# Fitting a minibinder to SecB

An exposed strand edge needs partners for its backbone hydrogen bonds, while a greasy surface bordered by charges needs side chains of matching shape and polarity. This site on SecB, a bacterial protein-export chaperone, poses both problems at once.

Target sequence: MKKRESKIINNEYKLEALSLINCTFKMKPLHSPESSISVDIKPSIKNTIDRTHEVEIVTNIRGTELDENMEEGSSSRRKKPWLEFSATYFLVITETKKTKEKDNMVIEASIKAVWPFIREFSQNMFFRAGIPAIIVPMNLLEIEK

Starting binder, 66 residues: NSESDIREIVTFEFEIPLKDGSIIIVVIRMSKVVFNFFLSEAGVESYEELHEKIEKALEKYFNENQ

The two are predicted to dock like this:
């Protein structure tokens, strides 16, 4: 696996470290005509010392299906999970210029640095699980083109 | 402000018809900071433009990988 994110992100930020520090994957075989997929991407800055920032980016991907039993008769049906995938990435990013930086800019640089890694890891995980239909959410923007 | 952009959630919802006639629902939630990053990377300026780009990518993906 190549670490293309280990280099300078742009003229303003340098990537010092990128680590996958937690990952969970739980799936059950699914043959359902009705399902939904949710993707949540949550960044947070955990620590800042001088111009160095520790950033955590959590990606949660959940697959749910409608689990309606004929005898339940409820208009508010419980959705039953068939996929729970979570990945937590930890980054250390340093500003290369002496400027005031807003948290937004740090997070934007962090997302740019980790996005290809998230994409490739998610694709590989889902491909090996036999779920090719889900792999694409992280490719949706075709940002490489 | 930047702290509110980290806490504020932007949500996209899509209904994608598959070749077998079923529909998959895709929901993407992200902080506004992440949303702004995707606007810039996709070269668009609005929620509606980004929604359309994502929808097209989803349709292409699901129709090519069945």
């Amino acid at each position: 696996m190549k670490k293309r994110e280990s280099k300078i992100i742009n003229n303003e930020y340098k990537l010092e470290a990128l680590s996958l520090i937690n990952c969970t994957f739980k799936m059950k075989p699914l043959h359902s005509p009705e399902s939904s997929i949710s993707v949540d991407i949550k960044p947070s800055i955990k620590n800042t010392i001088d111009r160095t920032h520790e950033v955590e980016i959590v990606t949660n991907i959940r697959g749910t299906e409608l689990d309606e039993n004929m005898e339940e008769g409820s208009s508010s049906r419980r959705k039953k999970p068939w996929l729970e995938f979570s990945a937590t990435y930890f980054l250390v990013i340093t500003e290369t210029k002496k400027t005031k930086e807003k948290d937004n800019m740090v997070i934007e640089a962090s997302i740019k640095a980790v996005w290809p890694f998230i994409r490739e890891f998610s694709q590989n995980m889902f491909f090996r699980a036999g779920i090719p239909a889900i792999i694409v959410p992280m490719n949706l923007l075709e940002i490489e083109k | 402000n930047s702290e509110s952009d980290i806490r504020e959630i932007v949500t996209f919802e899509f209904e994608i018809p598959l070749k077998d006639g079923s529909i998959i629902i895709v929901v993407i939630r992200m902080s506004k900071v992440v949303f702004n990053f995707f606007l810039s990377e996709a070269g668009v300026e609005s929620y509606e433009e980004l929604h359309e780009k994502i929808e097209k990518a989803l349709e292409k993906y699901f129709n090519e990988n069945q």

The binder pairs its second strand with SecB's Ser35 to Ile41 and lays its second helix against the target's Ile107, Ile111 and Trp115. All structures and shifts in binding here are computed, and no experiment has checked them.

Each candidate is built from the incumbent, the best design so far, and compared with it. Residues belong to the binder unless assigned to the target.

## Candidate 1

What follows from three conservative changes, Val34Leu, Phe37Tyr and Tyr61Phe?

Prediction: Binding is expected to weaken greatly. In the incumbent, Val34 and Phe37 of the second helix meet SecB's Ile111, and Tyr61 hydrogen-bonds to the target's Ala133 backbone. Phenylalanine lacks the hydroxyl for that bond, but the candidate cannot be placed reliably, so the cause remains open.

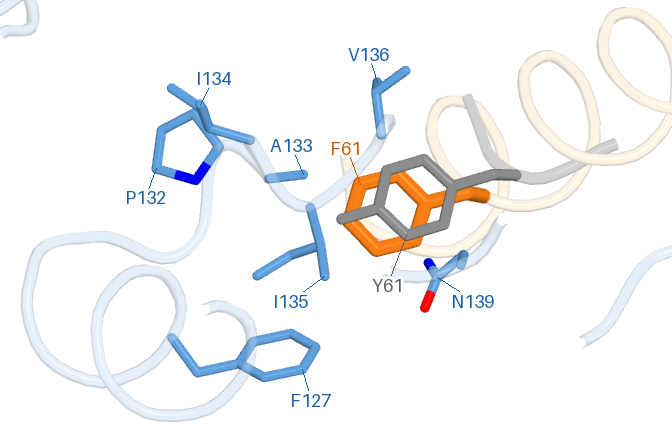
Tyr61Phe, with the old side chain gray, the new one orange, and target residues including Pro132 and Ala133 blue. Throughout, dashed lines are the polar contacts of just the one model drawn; some don't hold up in repeat predictions, and the text doesn't count them.

## Candidate 2

How does the binder fare with Asn1Ser, Ser40Arg and Tyr61Ser?

Prediction: These changes are predicted to strengthen binding, and all three enter the incumbent. Position 40 in the second helix, previously without a steady partner, gains a salt bridge to SecB's Glu108. That pairing plausibly outweighs losing the tyrosine's contacts, as Ser61 only grazes the target's Ala133. Position 1 stays out of the interface.

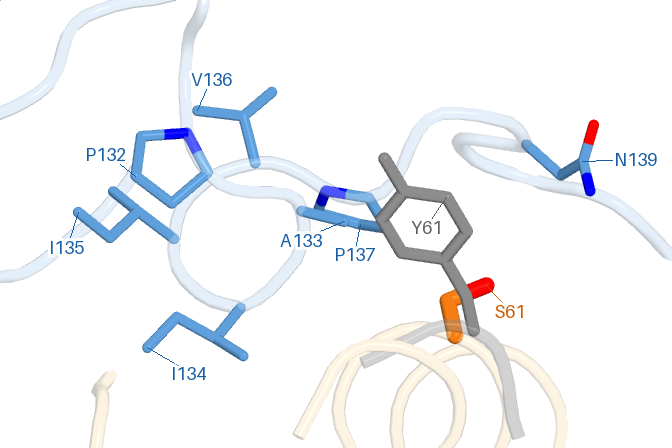
Tyr61Ser beside target Pro132, Ala133 and Val136.

## Candidate 3

What would you expect from Ile24Arg, Phe38Tyr and Asn65Gly?

Prediction: Modelled binding weakens. Tyr38 gains a hydrogen bond to SecB's Pro137 backbone but gives up phenylalanine's contact with target Trp115. Arg24 loosens the packing against target Ile37, and Gly65 loses target Ala133. One new polar bond apparently cannot repay the lost packing.

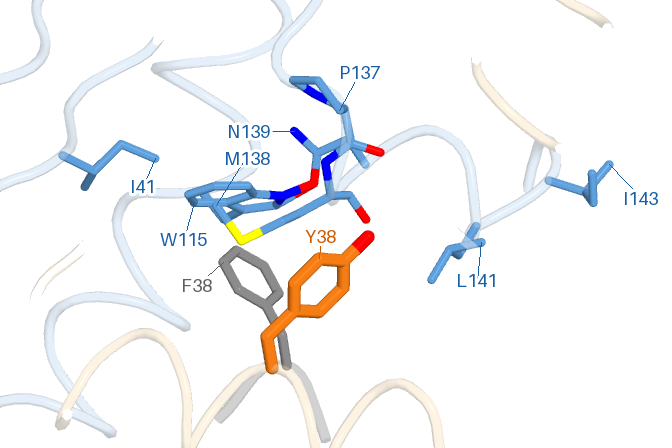
Phe38Tyr among target Trp115, Pro137 and Leu141.

## Candidate 4

Do Val26Ser, Ala42Gln and Ile54Phe help or hurt?

Prediction: The set is predicted to weaken binding. Phe54 in the third helix reaches SecB's Val136 and Leu140, and Gln42 trades target Ile143 for a hydrogen bond to that leucine's backbone. However, Ile24 loses target Ile37, which position 26 still only brushes. Serine may support the strand less well than valine, though the contacts give no clear explanation.

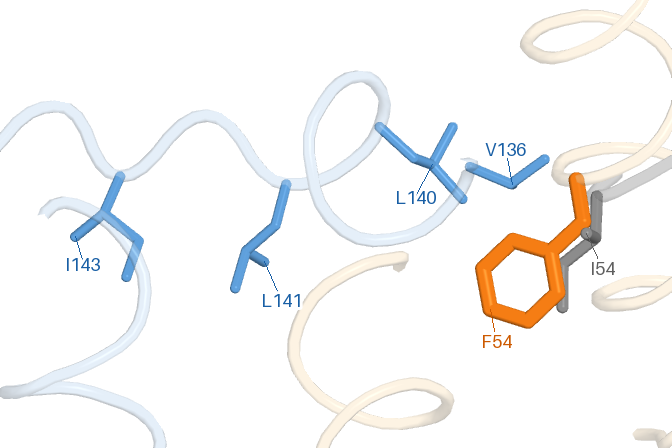
Ile54Phe near target Val136 and Leu140.

## Candidate 5

Where do Leu18Ile, Ser31Arg and Arg40His lead?

Prediction: They lead to weaker computed binding. His40 drops the salt bridge to SecB's Glu108, while Arg31, still against target Pro43, brings a positive charge near target Lys42. Both electrostatic effects could contribute. Position 18 has no lasting target contact in either form.

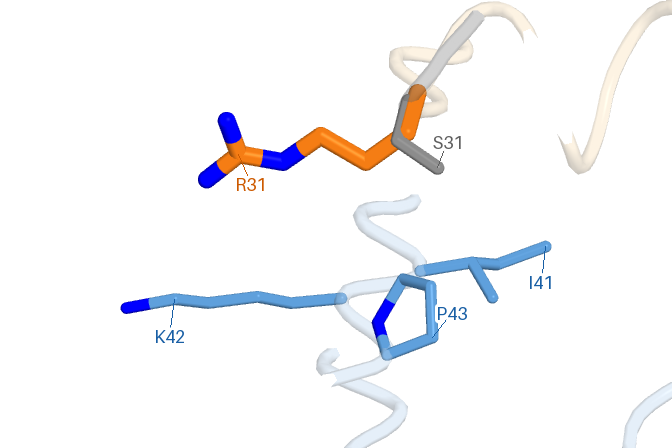
Ser31Arg beside target Lys42 and Pro43.

## Candidate 6

What happens with Phe37Ile in the second helix and Ile54Glu and Leu58Pro in the third?

Prediction: A large weakening of binding is predicted, and no dependable arrangement of the complex emerges. The ring that covered SecB's Ile111 and Lys112 is gone, a charge replaces a greasy side chain, and proline tends to break helices. Any of these could be responsible.

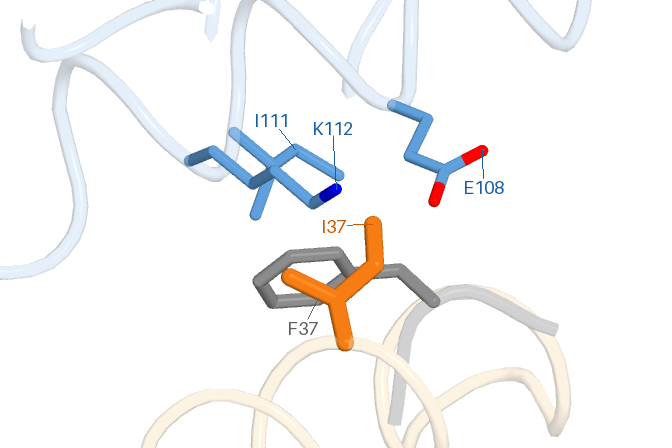
Phe37Ile with target Glu108, Ile111 and Lys112.

## Candidate 7

How do Ser2Asn and the strand changes Val27Ile and Ile28Val affect binding?

Prediction: Expected binding stays about the same, so the incumbent stands. Ile27 keeps the backbone bonds to SecB's Ile37 and Val39, and Val28 still rests on the latter. Both residue types are beta-branched and suit strands, which may explain the tolerance. Asn2 adds a contact with target Lys102 without evident benefit.

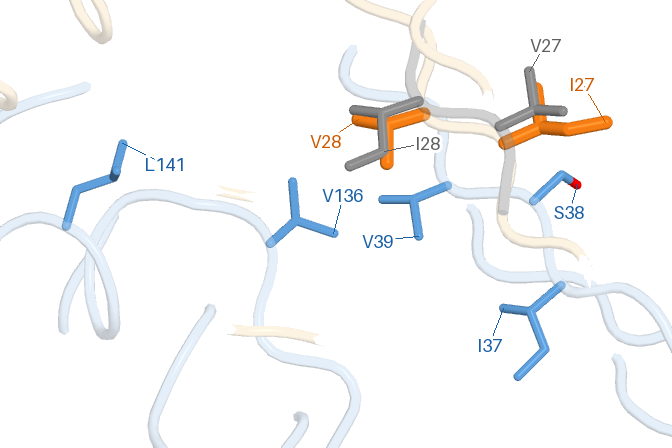
Val27Ile and Ile28Val along target Ile37, Ser38 and Val39.

## Candidate 8

What comes of Ile25Val, Arg29Leu and Val33Met?

Prediction: Binding is predicted to weaken sharply. The binder shifts, strand positions 25 and 29 lose their backbone bonds to SecB, and the salt bridge from Arg29 to target Asp40 disappears. Met33 meets target Pro43, whereas valine sat against the target's Asn104, Ile107 and Glu108. Either the strand or the helix could initiate the slip.

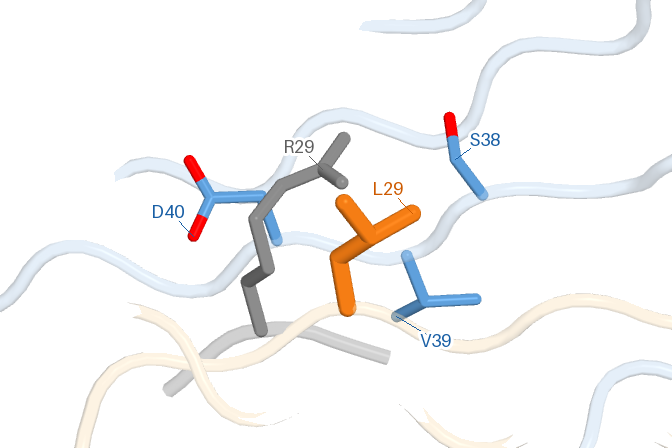
Arg29Leu near target Ser38, Val39 and Asp40.

## Candidate 9

And if the changes are Asp5Lys, Arg29Tyr and Val33Trp?

Prediction: Computed binding is far weaker, with no trustworthy placement of the binder. The side chains that hydrogen-bonded to SecB's Asn104 and paired with its Asp40 are both replaced. Tryptophan may also be too large for valine's place on the second helix.

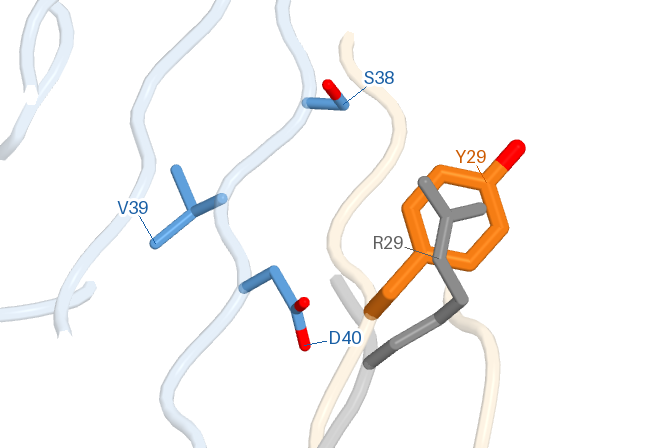
Arg29Tyr with target Val39 and Asp40.

## Candidate 10

How do Val33Leu, Ala57Glu and Ser61Lys compare with the incumbent?

Prediction: They are predicted to weaken binding greatly. Leu33 keeps SecB's Asn104 and Ile107, but Asp5 loses its hydrogen bond to the former and Ile6 its packing on the latter, as though leucine displaced the first helix. Arg29's salt bridge also goes. Glu57 and Lys61 put charges near the target's greasy Leu140 and Val136, another possible cost.

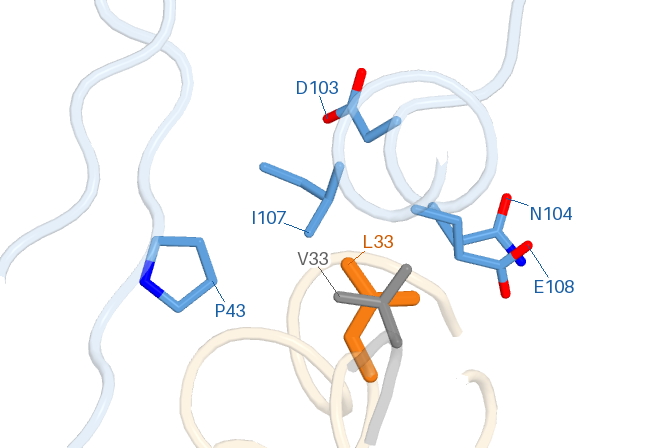
Val33Leu beside target Asn104, Ile107 and Glu108.

## Candidate 11

What do Ile28Leu, Val33Tyr and Ser61Ile do together?

Prediction: Much weaker binding is expected. Leu28 adds contact with SecB's Pro137, and Ile61 with its Val136. Yet the same Asp5 and Ile6 interactions vanish, and Ser31 leaves target Pro43. Extra bulk at position 33 is again a suspect.

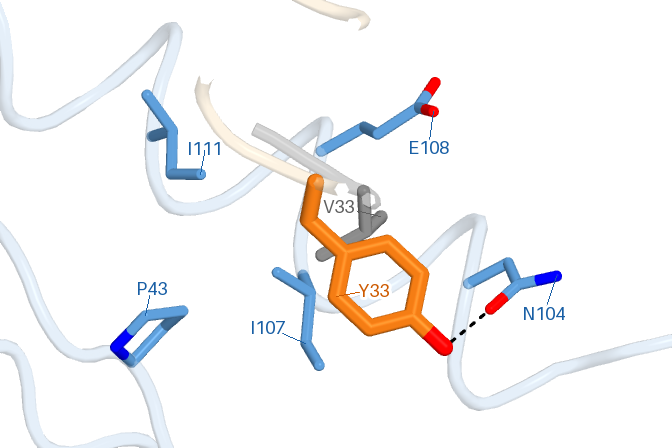
Val33Tyr among target Pro43, Asn104 and Ile107.

## Candidate 12

Which way do Arg29Lys, Val33Ser and Ser61Thr move binding?

Prediction: The modelled interaction weakens. Lys29 preserves the backbone pairing but not the salt bridge to SecB's Asp40. Ser33 retains only target Ile107 of valine's partners, suggesting that a small polar residue underfills this spot. Thr61, like serine, just skims target Ala133.

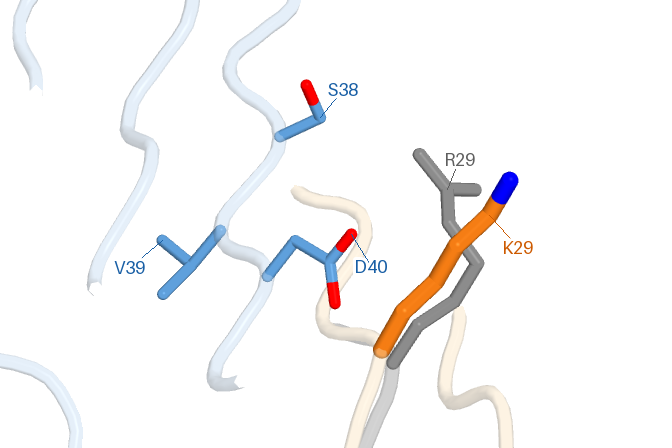
Arg29Lys opposite target Val39 and Asp40.

## Candidate 13

What about Ala57Ser, Phe62Met and Asn65Glu, toward the binder's C terminus?

Prediction: Predicted binding is essentially unchanged, and the changes are not kept. Met62 lies against SecB's Ile134 as phenylalanine did, so another greasy side chain seems adequate. Glu65 loses target Ala133, while Ser57 makes only glancing contact with target Asn139.

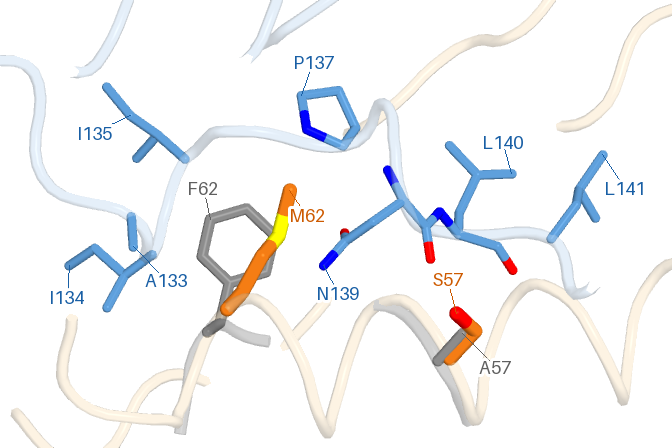
Phe62Met and Ala57Ser near target Ile134 and Asn139.

## Candidate 14

What is the effect of Arg40Ser, Leu50Ile and Phe62His?

Prediction: This combination is predicted to weaken binding severely. Ser40 forfeits the salt bridge to SecB's Glu108, adding to the case for arginine. His62 still meets target Ile134, but its polar ring probably suits that hydrocarbon less well. Ile50 loses a faint contact with target Ile143.

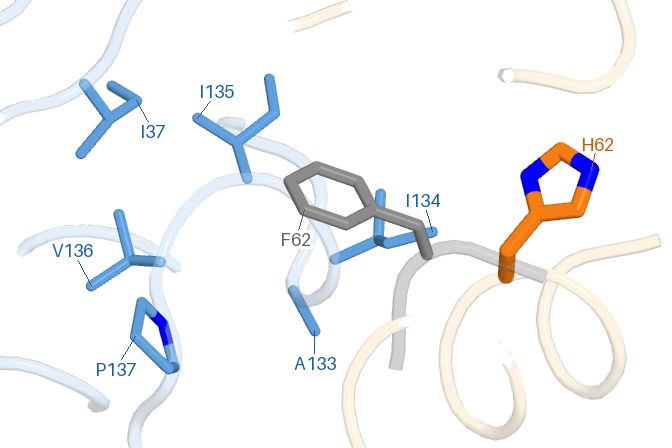
Phe62His beside target Ala133 and Ile134.

## Candidate 15

How does the binder respond to Val27Glu, Ser31Pro and Leu50Tyr?

Prediction: Binding is predicted to strengthen, making this the incumbent. Glu27 keeps the backbone bonds to SecB's Ile37 and Val39, Pro31 stays against target Pro43, and Tyr50 brushes target Leu140. Elsewhere, Ser22, Met30 and Phe38 gain the target's Pro33, Ile41 and Ile111 respectively, although Asp5 loses its hydrogen bond. Proline may stiffen the strand's end and improve the seating, but no single change can be credited.

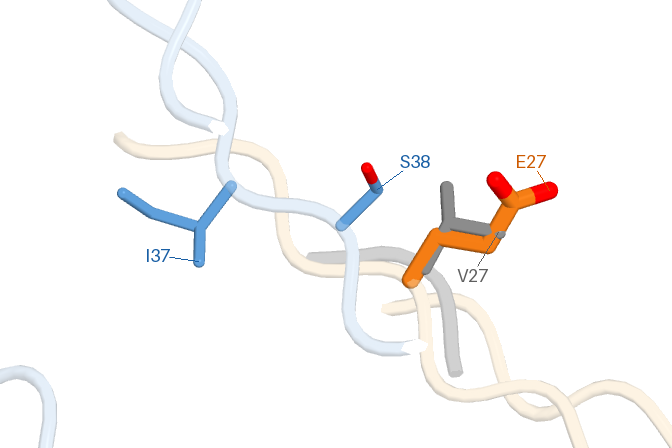
Val27Glu alongside target Ile37 and Ser38.

## Candidate 16

What follows from Ser22Gly, Glu27Ile and Arg29Asn, all in the second strand?

Prediction: Computed binding holds roughly level, and the incumbent stays. Backbone pairing survives at positions 27 and 29, while Gly22 largely lets go of SecB's Pro33. Asn29 replaces the salt bridge to target Asp40 with a hydrogen bond, which may be a sufficient substitute.

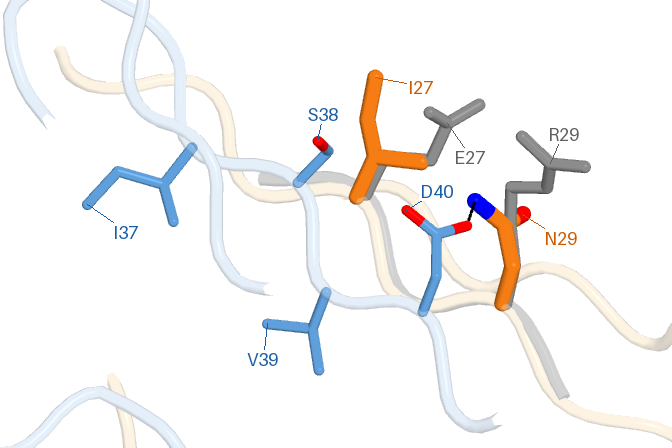
Arg29Asn and Glu27Ile along target Ile37 to Asp40.

## What SecB asks of a binder

Candidate 15 is the best design overall and is predicted to bind far more strongly than the start. It carries Asn1Ser, Val27Glu, Ser31Pro, Ser40Arg, Leu50Tyr and Tyr61Ser.

Final sequence: SSESDIREIVTFEFEIPLKDGSIIIVEIRMPKVVFNFFLREAGVESYEEYHEKIEKALEKSFNENQ

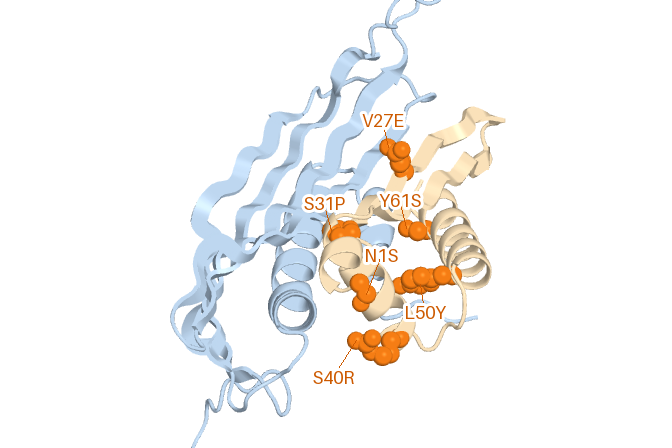
The final complex, with the target pale blue, the binder pale orange and side chains that differ from the start as orange spheres.

Because the changes come in groups, lessons about single positions are inferences. The predictions favor a strand whose positions 25, 27 and 29 pair with SecB's backbone. Position 27 accepts valine, isoleucine or glutamate, while position 29 does best with arginine or asparagine bonding to target Asp40.

On the second helix, they favor compact Val33 against target Ile107, nonpolar Val34, Phe37 and Phe38 over the surface around target Ile111 and Trp115, and Arg40 opposite target Glu108. On the third, serine suffices at 61, and phenylalanine or methionine at 62 covers target Ile134.

Predicted binding suffers in candidates that enlarge Val33 or make it polar, remove Arg40, place a positive charge beside target Lys42, or put proline within the third helix. New contacts elsewhere do not appear to make up for disturbing the paired strand or the second helix.